# Shaping a nanobody against a putative ester cyclase

A methionine sits on a helix of the putative ester cyclase from Rhodovulum euryhalinum, a flexible, greasy side chain with acidic aspartates close by. Loops carrying both polar and hydrophobic residues complete the site. The binder here is a nanobody of 116 residues. All the structures and outcomes below are model predictions, and experiments could tell a different story.

The target sequence, which may be one domain of the protein: MTPQDLSDIYNGYIDCLNTQDWGRLGEFVHDDVEHNENRIGLPGYRDMLEGDFRAIPDLRFNIGLIVSQPPCIAARLHFDCTPIGSLFDLPVDGKRVRFDENVFYRFTGGKIRQVWSIIDKAAITAQIRDGNGGATG

The starting nanobody: EVKLVESGGGLVQPGGSLRLSCAASGSYSFLVLMGWYRQTPGKQRDLVADISYRGFTIYGDSVKGRFTISRDNTKNTVYLQMNSLKPEDTAVYYCYGRDGKDEEYWGQGTQVTVSS

The two are predicted to dock like this:
């Protein structure tokens, strides 16, 4: 499998997420997938993503940077969205926020088997403070 | 099978605080949504708060700013910190969970009473 072949699979996966095509998720995600060292499996992975879209109805996964070196992909994903409720105990309800996720994937048999994900919570915190006209209470 | 056990309910004066806990046993990581509902007699259960596996939260309108939900994935436990309690918060509070197969689980409920 070439680096481009794996990148094409990953772009297909991102399209699957952005169209919320959960019936196709198993084409891209392994049945025994692990997320941040937790084996949540394909049903758990689907439910995590569904929970993300429930909390952020306008969620869209945008690839900012991709590095493909089979069997691994590293990606920097950019988000520009308006959550309902709170994210990470931050009071973002109804406020537009921009942040990145840095994520490593390991593929097995052409499917995502392991995911290591870090979300830039500090960027969201800074926007909450700056978004009220520079005043911080 | 997942079993949910609540604790921390009781009687408190208006303006007081309580902390509810709910521990899930059986499977440590496949509960992708956990939360709390409350019910007064003769009414349907209303969402108080829920929290996803990733830590995203949604609050009922009547508790925003007063209640805080949190989750410890290593203990498979969800917590509800209830501050500035009002008589209107009096209800049976039920722990709620949903697994990766969309099966829903409910605790037995814990009574919270806010009264002078």
């Amino acid at each position: 499998m070439t680096p481009q072949d794996l990148s094409d699979i990953y772009n297909g996966y991102i399209d699957c997420l952005n169209t919320q095509d959960w019936g196709r998720l198993g084409e891209f995600v392994h049945d025994d997938v692990e997320h941040n060292e937790n084996r949540i499996g394909l049903p758990g992975y689907r439910d995590m993503l569904e929970g993300d879209f429930r909390a952020i109805p306008d969620l869209r996964f945008n690839i900012g940077l991709i590095v493909s070196q089979p069997p691994c992909i590293a990606a920097r994903l950019h988000f520009d969205c308006t959550p309902i409720g709170s994210l990470f105990d931050l009071p973002v309800d109804g406020k537009r926020v921009r942040f990145d996720e840095n994520v490593f994937y390991r593929f097995t048999g052409g499917k995502i088997r392991q995911v290591w994900s870090i979300i830039d919570k500090a960027a969201i915190t800074a926007q909450i403070r700056d978004g009220n006209g520079g005043a911080t209470g | 099978e997942v079993k949910l056990v609540e604790s921390g309910g009781g009687l408190v004066q208006p303006g007081g605080s309580l902390r509810l806990s709910c521990a899930a046993s059986g499977s440590y990581s496949f509960l992708v949504l956990m939360g709390w509902y409350r019910q007064t007699p003769g009414k349907q259960r209303d969402l108080v708060a829920d929290i996803s596996y990733r830590g995203f939260t949604i609050y009922g309108d009547s508790v925003k700013g007063r209640f805080t939900i949190s989750r410890d994935n290593t203990k498979n436990t969800v917590y509800l910190q209830m501050n500035s309690l009002k008589p209107e918060d009096t209800a049976v509070y039920y722990c709620y969970g949903r697994d990766g197969k969309d099966e829903e689980y409910w605790g037995q409920g814990t009574q919270v009473t806010v009264s002078s």

Residues are numbered sequentially along each chain, without an antibody numbering scheme. A script chooses the substitutions, and each mutant is compared with the parent, the best design up to that point. At the outset, the nanobody has no reliable predicted position on the target.

## The flank of CDR3

The mutant E103->N ranks better than the starting design and becomes the parent. The nanobody now settles into a credible pose, yet its N103 makes no consistent contact with the target. Swapping a carboxylate for a neutral amide may ease the approach to an acidic surface, or it may alter how CDR3 sits. The contacts themselves do not explain the gain.

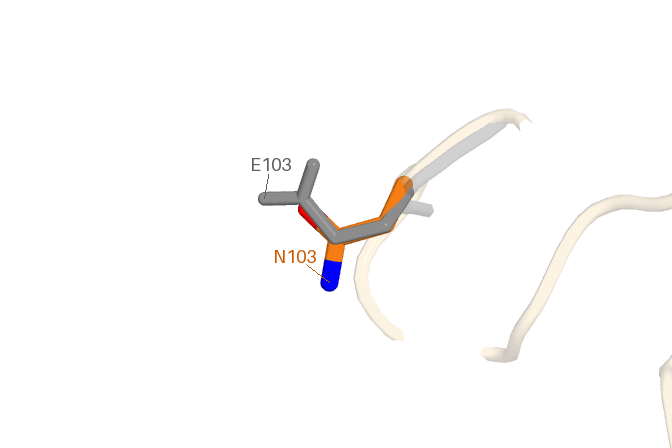
E103->N with the old binder laid onto the new pose and no target residue near enough to draw; close-ups show the old side chain in gray, the new one in orange and target residues in blue. In every panel, a dashed line is a polar contact in that particular model; some don't hold up in repeat predictions, and the text doesn't count them.

## The CDR2 tyrosine and the neighboring loops

With Y53->L, the design ranks far worse. In the parent, the binder's Y53 hydrogen-bonds to target N38 and rests against target I40 and M48. Tyrosine suits this mixed surface, offering a flat ring to the hydrophobic side chains and a hydroxyl to the polar one. Leucine keeps the greasy character but has neither the reach nor the hydroxyl, and the mutant has no dependable pose.

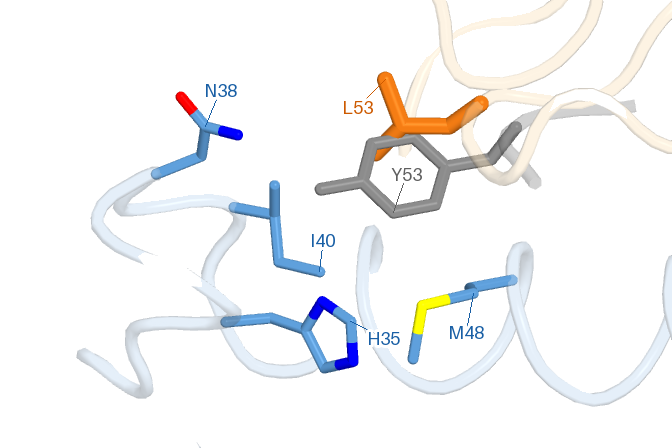
Y53->L among target residues H35, N38, I40 and M48.

The combination V32->S + R98->Y + D99->R ranks about level with the parent and is not carried forward. In CDR1, serine lies against target D47 much as valine does. In CDR3, replacing R98 removes a positive charge near target R54, but the tyrosine finds no lasting partner. Position 99 only grazes target D47, whether it holds aspartate or arginine.

Elsewhere, the binder's Y53 gains a hydrogen bond to the backbone of target H35 and loses its contact with I40, while the binder's F56 reaches target I56. These shifts may offset one another, and the separate effects of the substitutions are unknown.

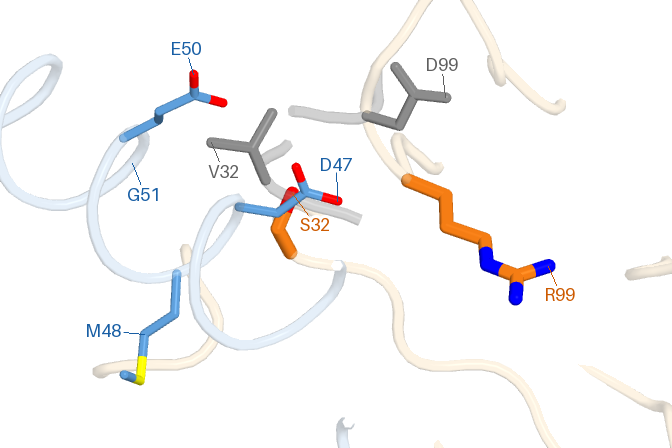
V32->S and D99->R, with target residues D47, M48, E50 and G51.

Y53->D ranks far worse than the parent, and the pose becomes uncertain. Aspartate can accept hydrogen bonds, but it is probably too short to stand in for tyrosine at target N38. It also offers a charge where target I40 and M48 previously met an aromatic ring.

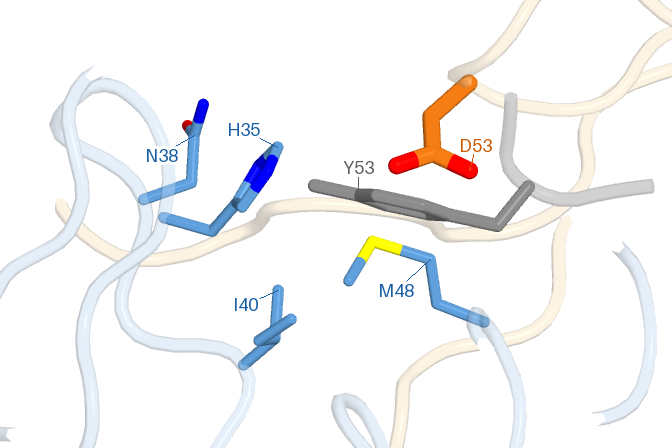
Y53->D beside the target's H35, N38, I40 and M48.

Y53->S also ranks far worse, again with no trustworthy placement of the nanobody. Serine keeps a hydroxyl but holds it close to the backbone, with almost no surface to lay against target I40 and M48. Taken together, leucine, aspartate and serine suggest that neither hydrophobicity nor polarity is enough here. The site seems to need the size and shape of tyrosine as well.

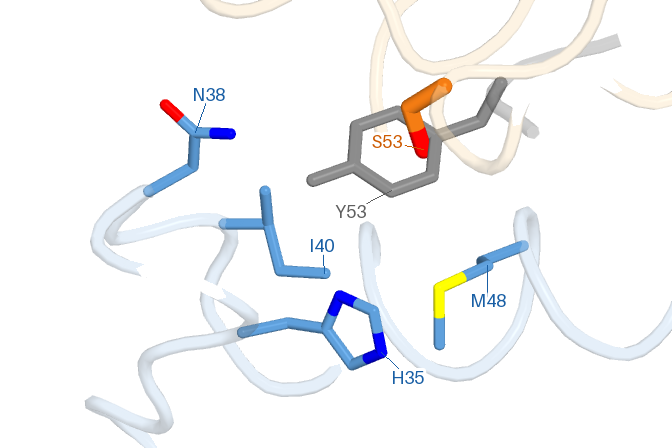
Y53->S, shown with H35, N38, I40 and M48 of the target.

## CDR1 and CDR3 along the target helix

V32->M ranks better and takes over as the parent. The binder's valine touches only target D47, whereas methionine stretches across target I40, G44, D47 and M48. A long, unbranched side chain can bend to follow a helix, and G44, having no side chain, leaves room for it. The likely benefit is fuller coverage of a hydrophobic patch that valine is too short to reach.

The surrounding interface adjusts too. The binder's Y53 adds a hydrogen bond to the backbone of target H35 and packs against N38, and its R98 forms a salt bridge with target D47. Hydrogen bonds from the backbones of binder T57 and G100, to target S86 and D47 respectively, are lost.

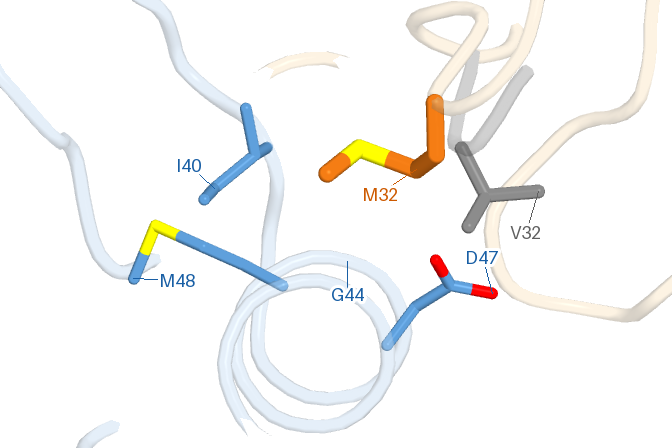
V32->M with target I40, G44, D47 and M48, the old binder laid onto the new pose.

The mutant G100->R ranks far worse. The binder's G100 only brushes target P43, G44 and D47, and with arginine in its place no convincing pose remains. A positive charge near D47 might look attractive, but there may be no space for so large a side chain. Glycine may also permit a backbone turn that CDR3 needs.

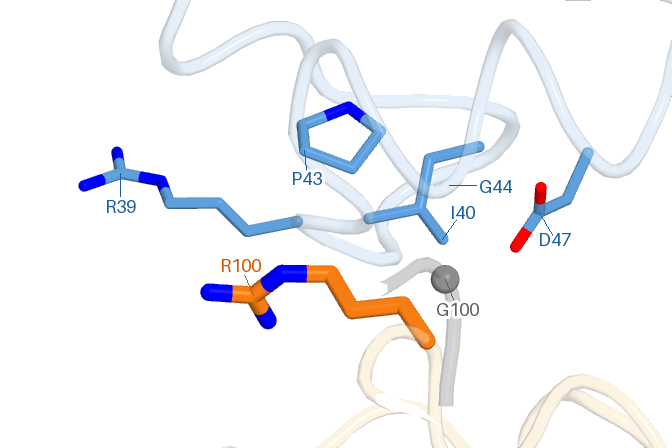
G100->R next to target residues R39, I40, P43, G44 and D47.

Together, F56->I + R98->Y + K101->F rank far worse, and the nanobody loses its defined position. Each substitution replaces a contacting residue. In the parent, the binder's F56 lies against target D52, A55 and L87, its R98 pairs with target D47, and its K101 rests on target P43. The mutant gives up an aromatic ring in CDR2 and both of those positive charges at once, so the drop cannot be assigned to any single change.

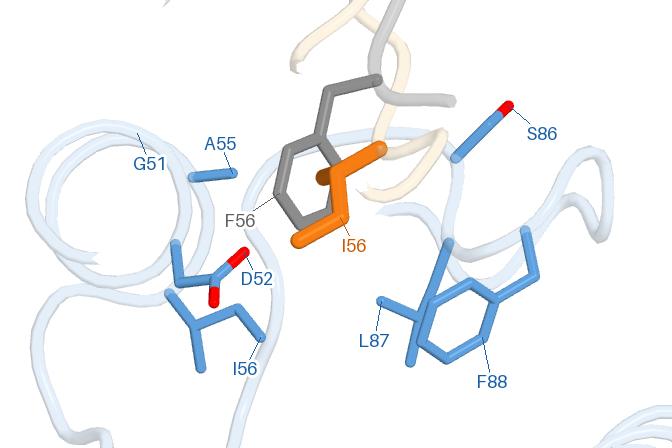
F56->I with the target's G51, D52, A55, I56, S86, L87 and F88.

## CDR2 and the target loop around L87

T57->S ranks better, and the serine is kept. The binder's threonine makes only glancing contact with target S86, but with serine the two backbones form a hydrogen bond. Nearby, the backbone of binder G55 bonds to that of target F88. Since these bonds do not use the serine side chain, removing threonine's methyl group probably helps by letting the chains line up more closely.

Target R54 also gains a salt bridge with binder D50 and a contact with binder I58, while the binder's Y53 stops packing against target N38.

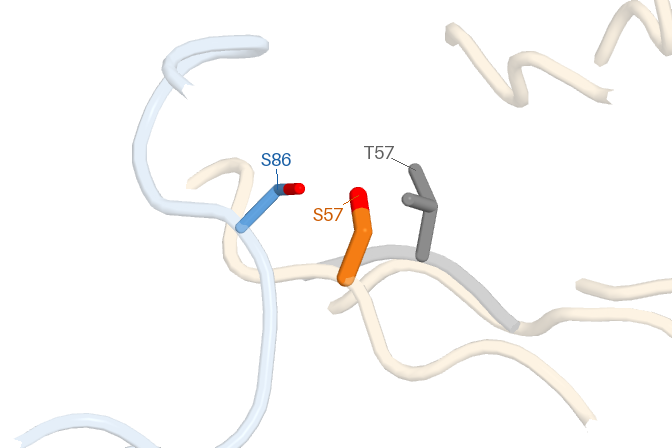
T57->S alongside target S86.

Making F56->G gives a design that ranks far worse. The parent's phenylalanine nestles against target D52, A55, L87 and F88, spanning helix and loop. Glycine leaves only faint contacts with A55, S86, L87 and F88, and the binder's I58 loses touch with target I84. A pose survives, but the largely hydrophobic space that held the ring is presumably left unfilled.

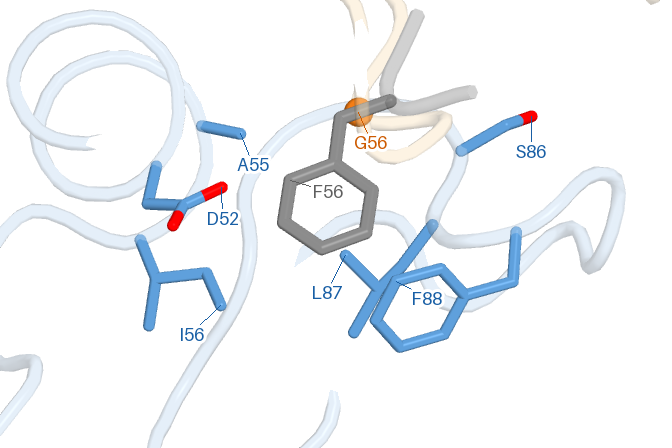
F56->G amid target residues D52, A55, I56, S86, L87 and F88.

R54->S + G55->M + I58->N ranks better, and all three substitutions pass into the parent. The binder's R54 had packed on target M48 and D52 and formed salt bridges with target D52 and E101. Serine replaces all this with a hydrogen bond to D52. The binder's M55 keeps the backbone bond to target F88 and adds side-chain packing against it, a natural match between methionine and an aromatic ring. Binder N58 has no regular partner, giving up isoleucine's contacts with target R54 and I84.

Elsewhere, the binder's Y53 packs on target N38 again, its F56 leaves target F88, and its R98 comes near the like charge of target R54. Salt bridges from binder D50 to target R54 and from binder K64 to target D93 disappear. The new packing on F88 is a plausible source of the gain, though no mutant isolates it. A design can evidently shed salt bridges and still improve.

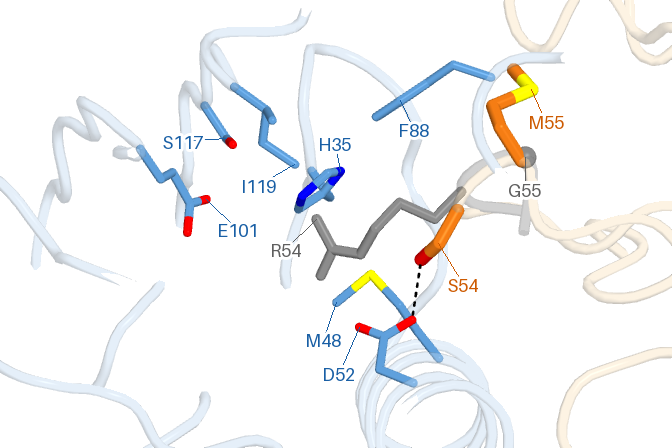
R54->S and G55->M, with target residues including M48, D52, F88 and E101.

## Binder side chains facing D47 and D52

R98->W ranks far worse. The binder's arginine forms a salt bridge with target D47, despite lying near target R54. Tryptophan removes that repulsion, but it loses the bridge and makes only slight contact with R54. CDR1 shifts as well: binder M32 comes away from target I40 and G44, and binder F30 trades target N38 for G44.

The salt bridge may therefore help hold both loops in place. This would fit the earlier tolerance of R98->Y within a combination, which came in a parent where the bridge had not formed.

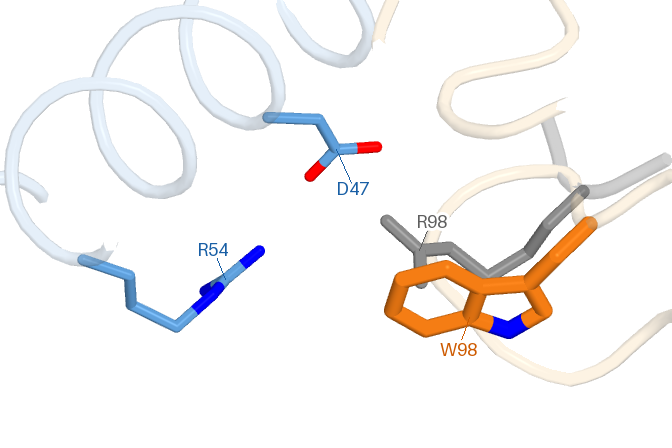
R98->W with target D47 and R54.

With F56->V the ranking is far worse, and no reliable pose is found. The binder's phenylalanine covers target D52, A55, I56 and L87 in this parent. Valine is hydrophobic, but it is short and branches next to the backbone. Alongside the glycine result and the combination containing isoleucine, this suggests that the position needs the breadth of a ring.

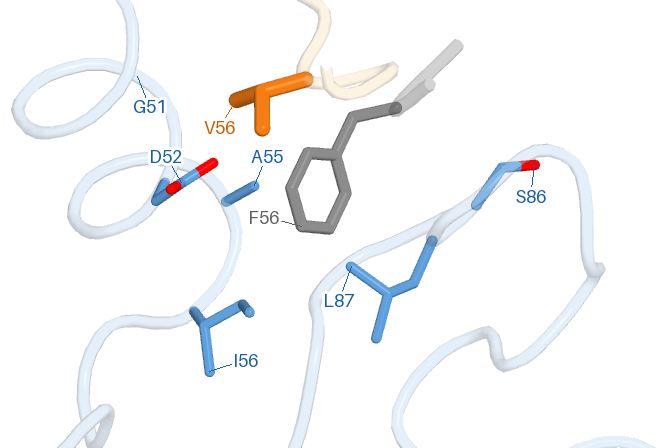
F56->V near G51, D52, A55, I56, S86 and L87 of the target.

S54->K ranks worse, so serine stays. Lysine exchanges the binder's hydrogen bond to target D52 for a salt bridge and adds packing on target M48, much like the original arginine. The contacts look richer and do not account for the result. One possibility is that confining a long, charged side chain and stripping away its water costs more than the bridge returns.

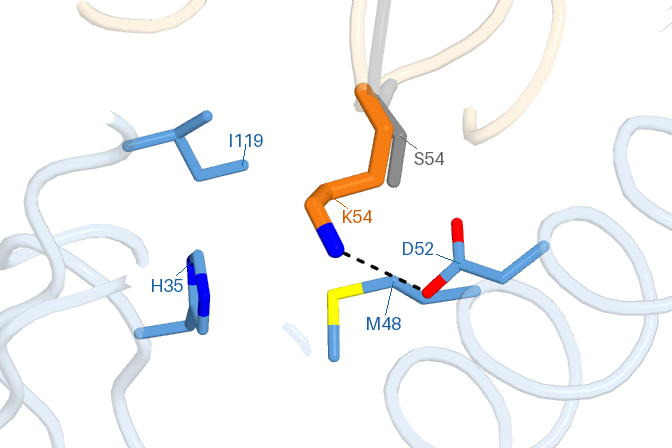
S54->K with target residues H35, M48, D52 and I119.

## The outer part of CDR1

Y28->D ranks better and becomes the parent. Neither tyrosine nor aspartate at this binder position makes a persistent contact with the target. An effect on the shape of CDR1 or on overall charge is conceivable, but the contacts offer no explanation.

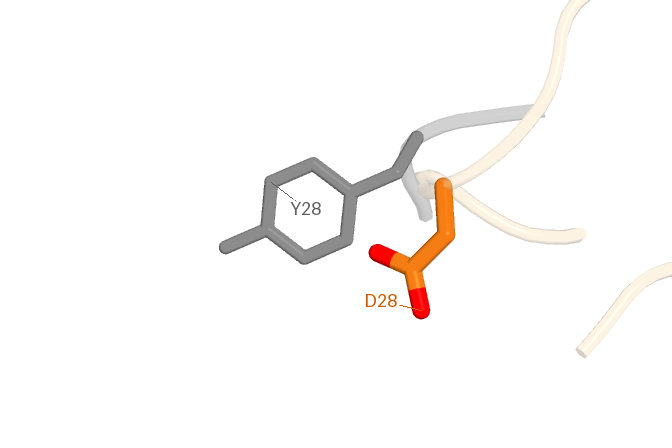
Y28->D, with no target residue close enough to be drawn.

## The whole interface

The best design overall carries Y28->D + V32->M + R54->S + G55->M + T57->S + I58->N + E103->N. It ranks far better than the start, and its interface is predicted with confidence.

Its sequence: EVKLVESGGGLVQPGGSLRLSCAASGSDSFLMLMGWYRQTPGKQRDLVADISYSMFSNYGDSVKGRFTISRDNTKNTVYLQMNSLKPEDTAVYYCYGRDGKDNEYWGQGTQVTVSS

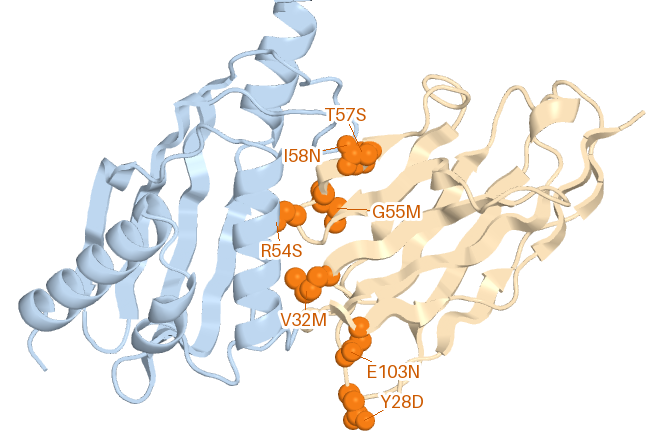
The final complex, with the target in pale blue, the binder in pale orange and the side chains that differ from the start as orange spheres.

## What this target wants

The predictions favor an interface built around two aromatic residues in the binder's CDR2. Y53 covers target I40 and M48 while hydrogen-bonding to H35 and N38, and F56 fills the space bounded by target D52, A55, I56 and L87. Smaller replacements at either position are best avoided.

Around them, the favored design has a small polar S54 bonding to target D52, an M55 lying on target F88, and a compact S57. The backbones of these last two pair with target F88 and S86. In CDR1, a long, flexible M32 covers target I40, G44, D47 and M48, with F30 alongside on target N38 and I40.

In CDR3, the predictions favor keeping R98 for its salt bridge to target D47, and keeping glycine at 100. Binder K101 rests on target P43, though it is never tested alone, and binder D102 remains near the like charge of target D47. Away from the contacts, D28 and N103 are preferred for reasons that remain unclear. Avoid tryptophan at 98, and do not assume that a nearby aspartate calls for a long positive side chain: both lysine at 54 and arginine at 100 rank worse than the small residues they replace.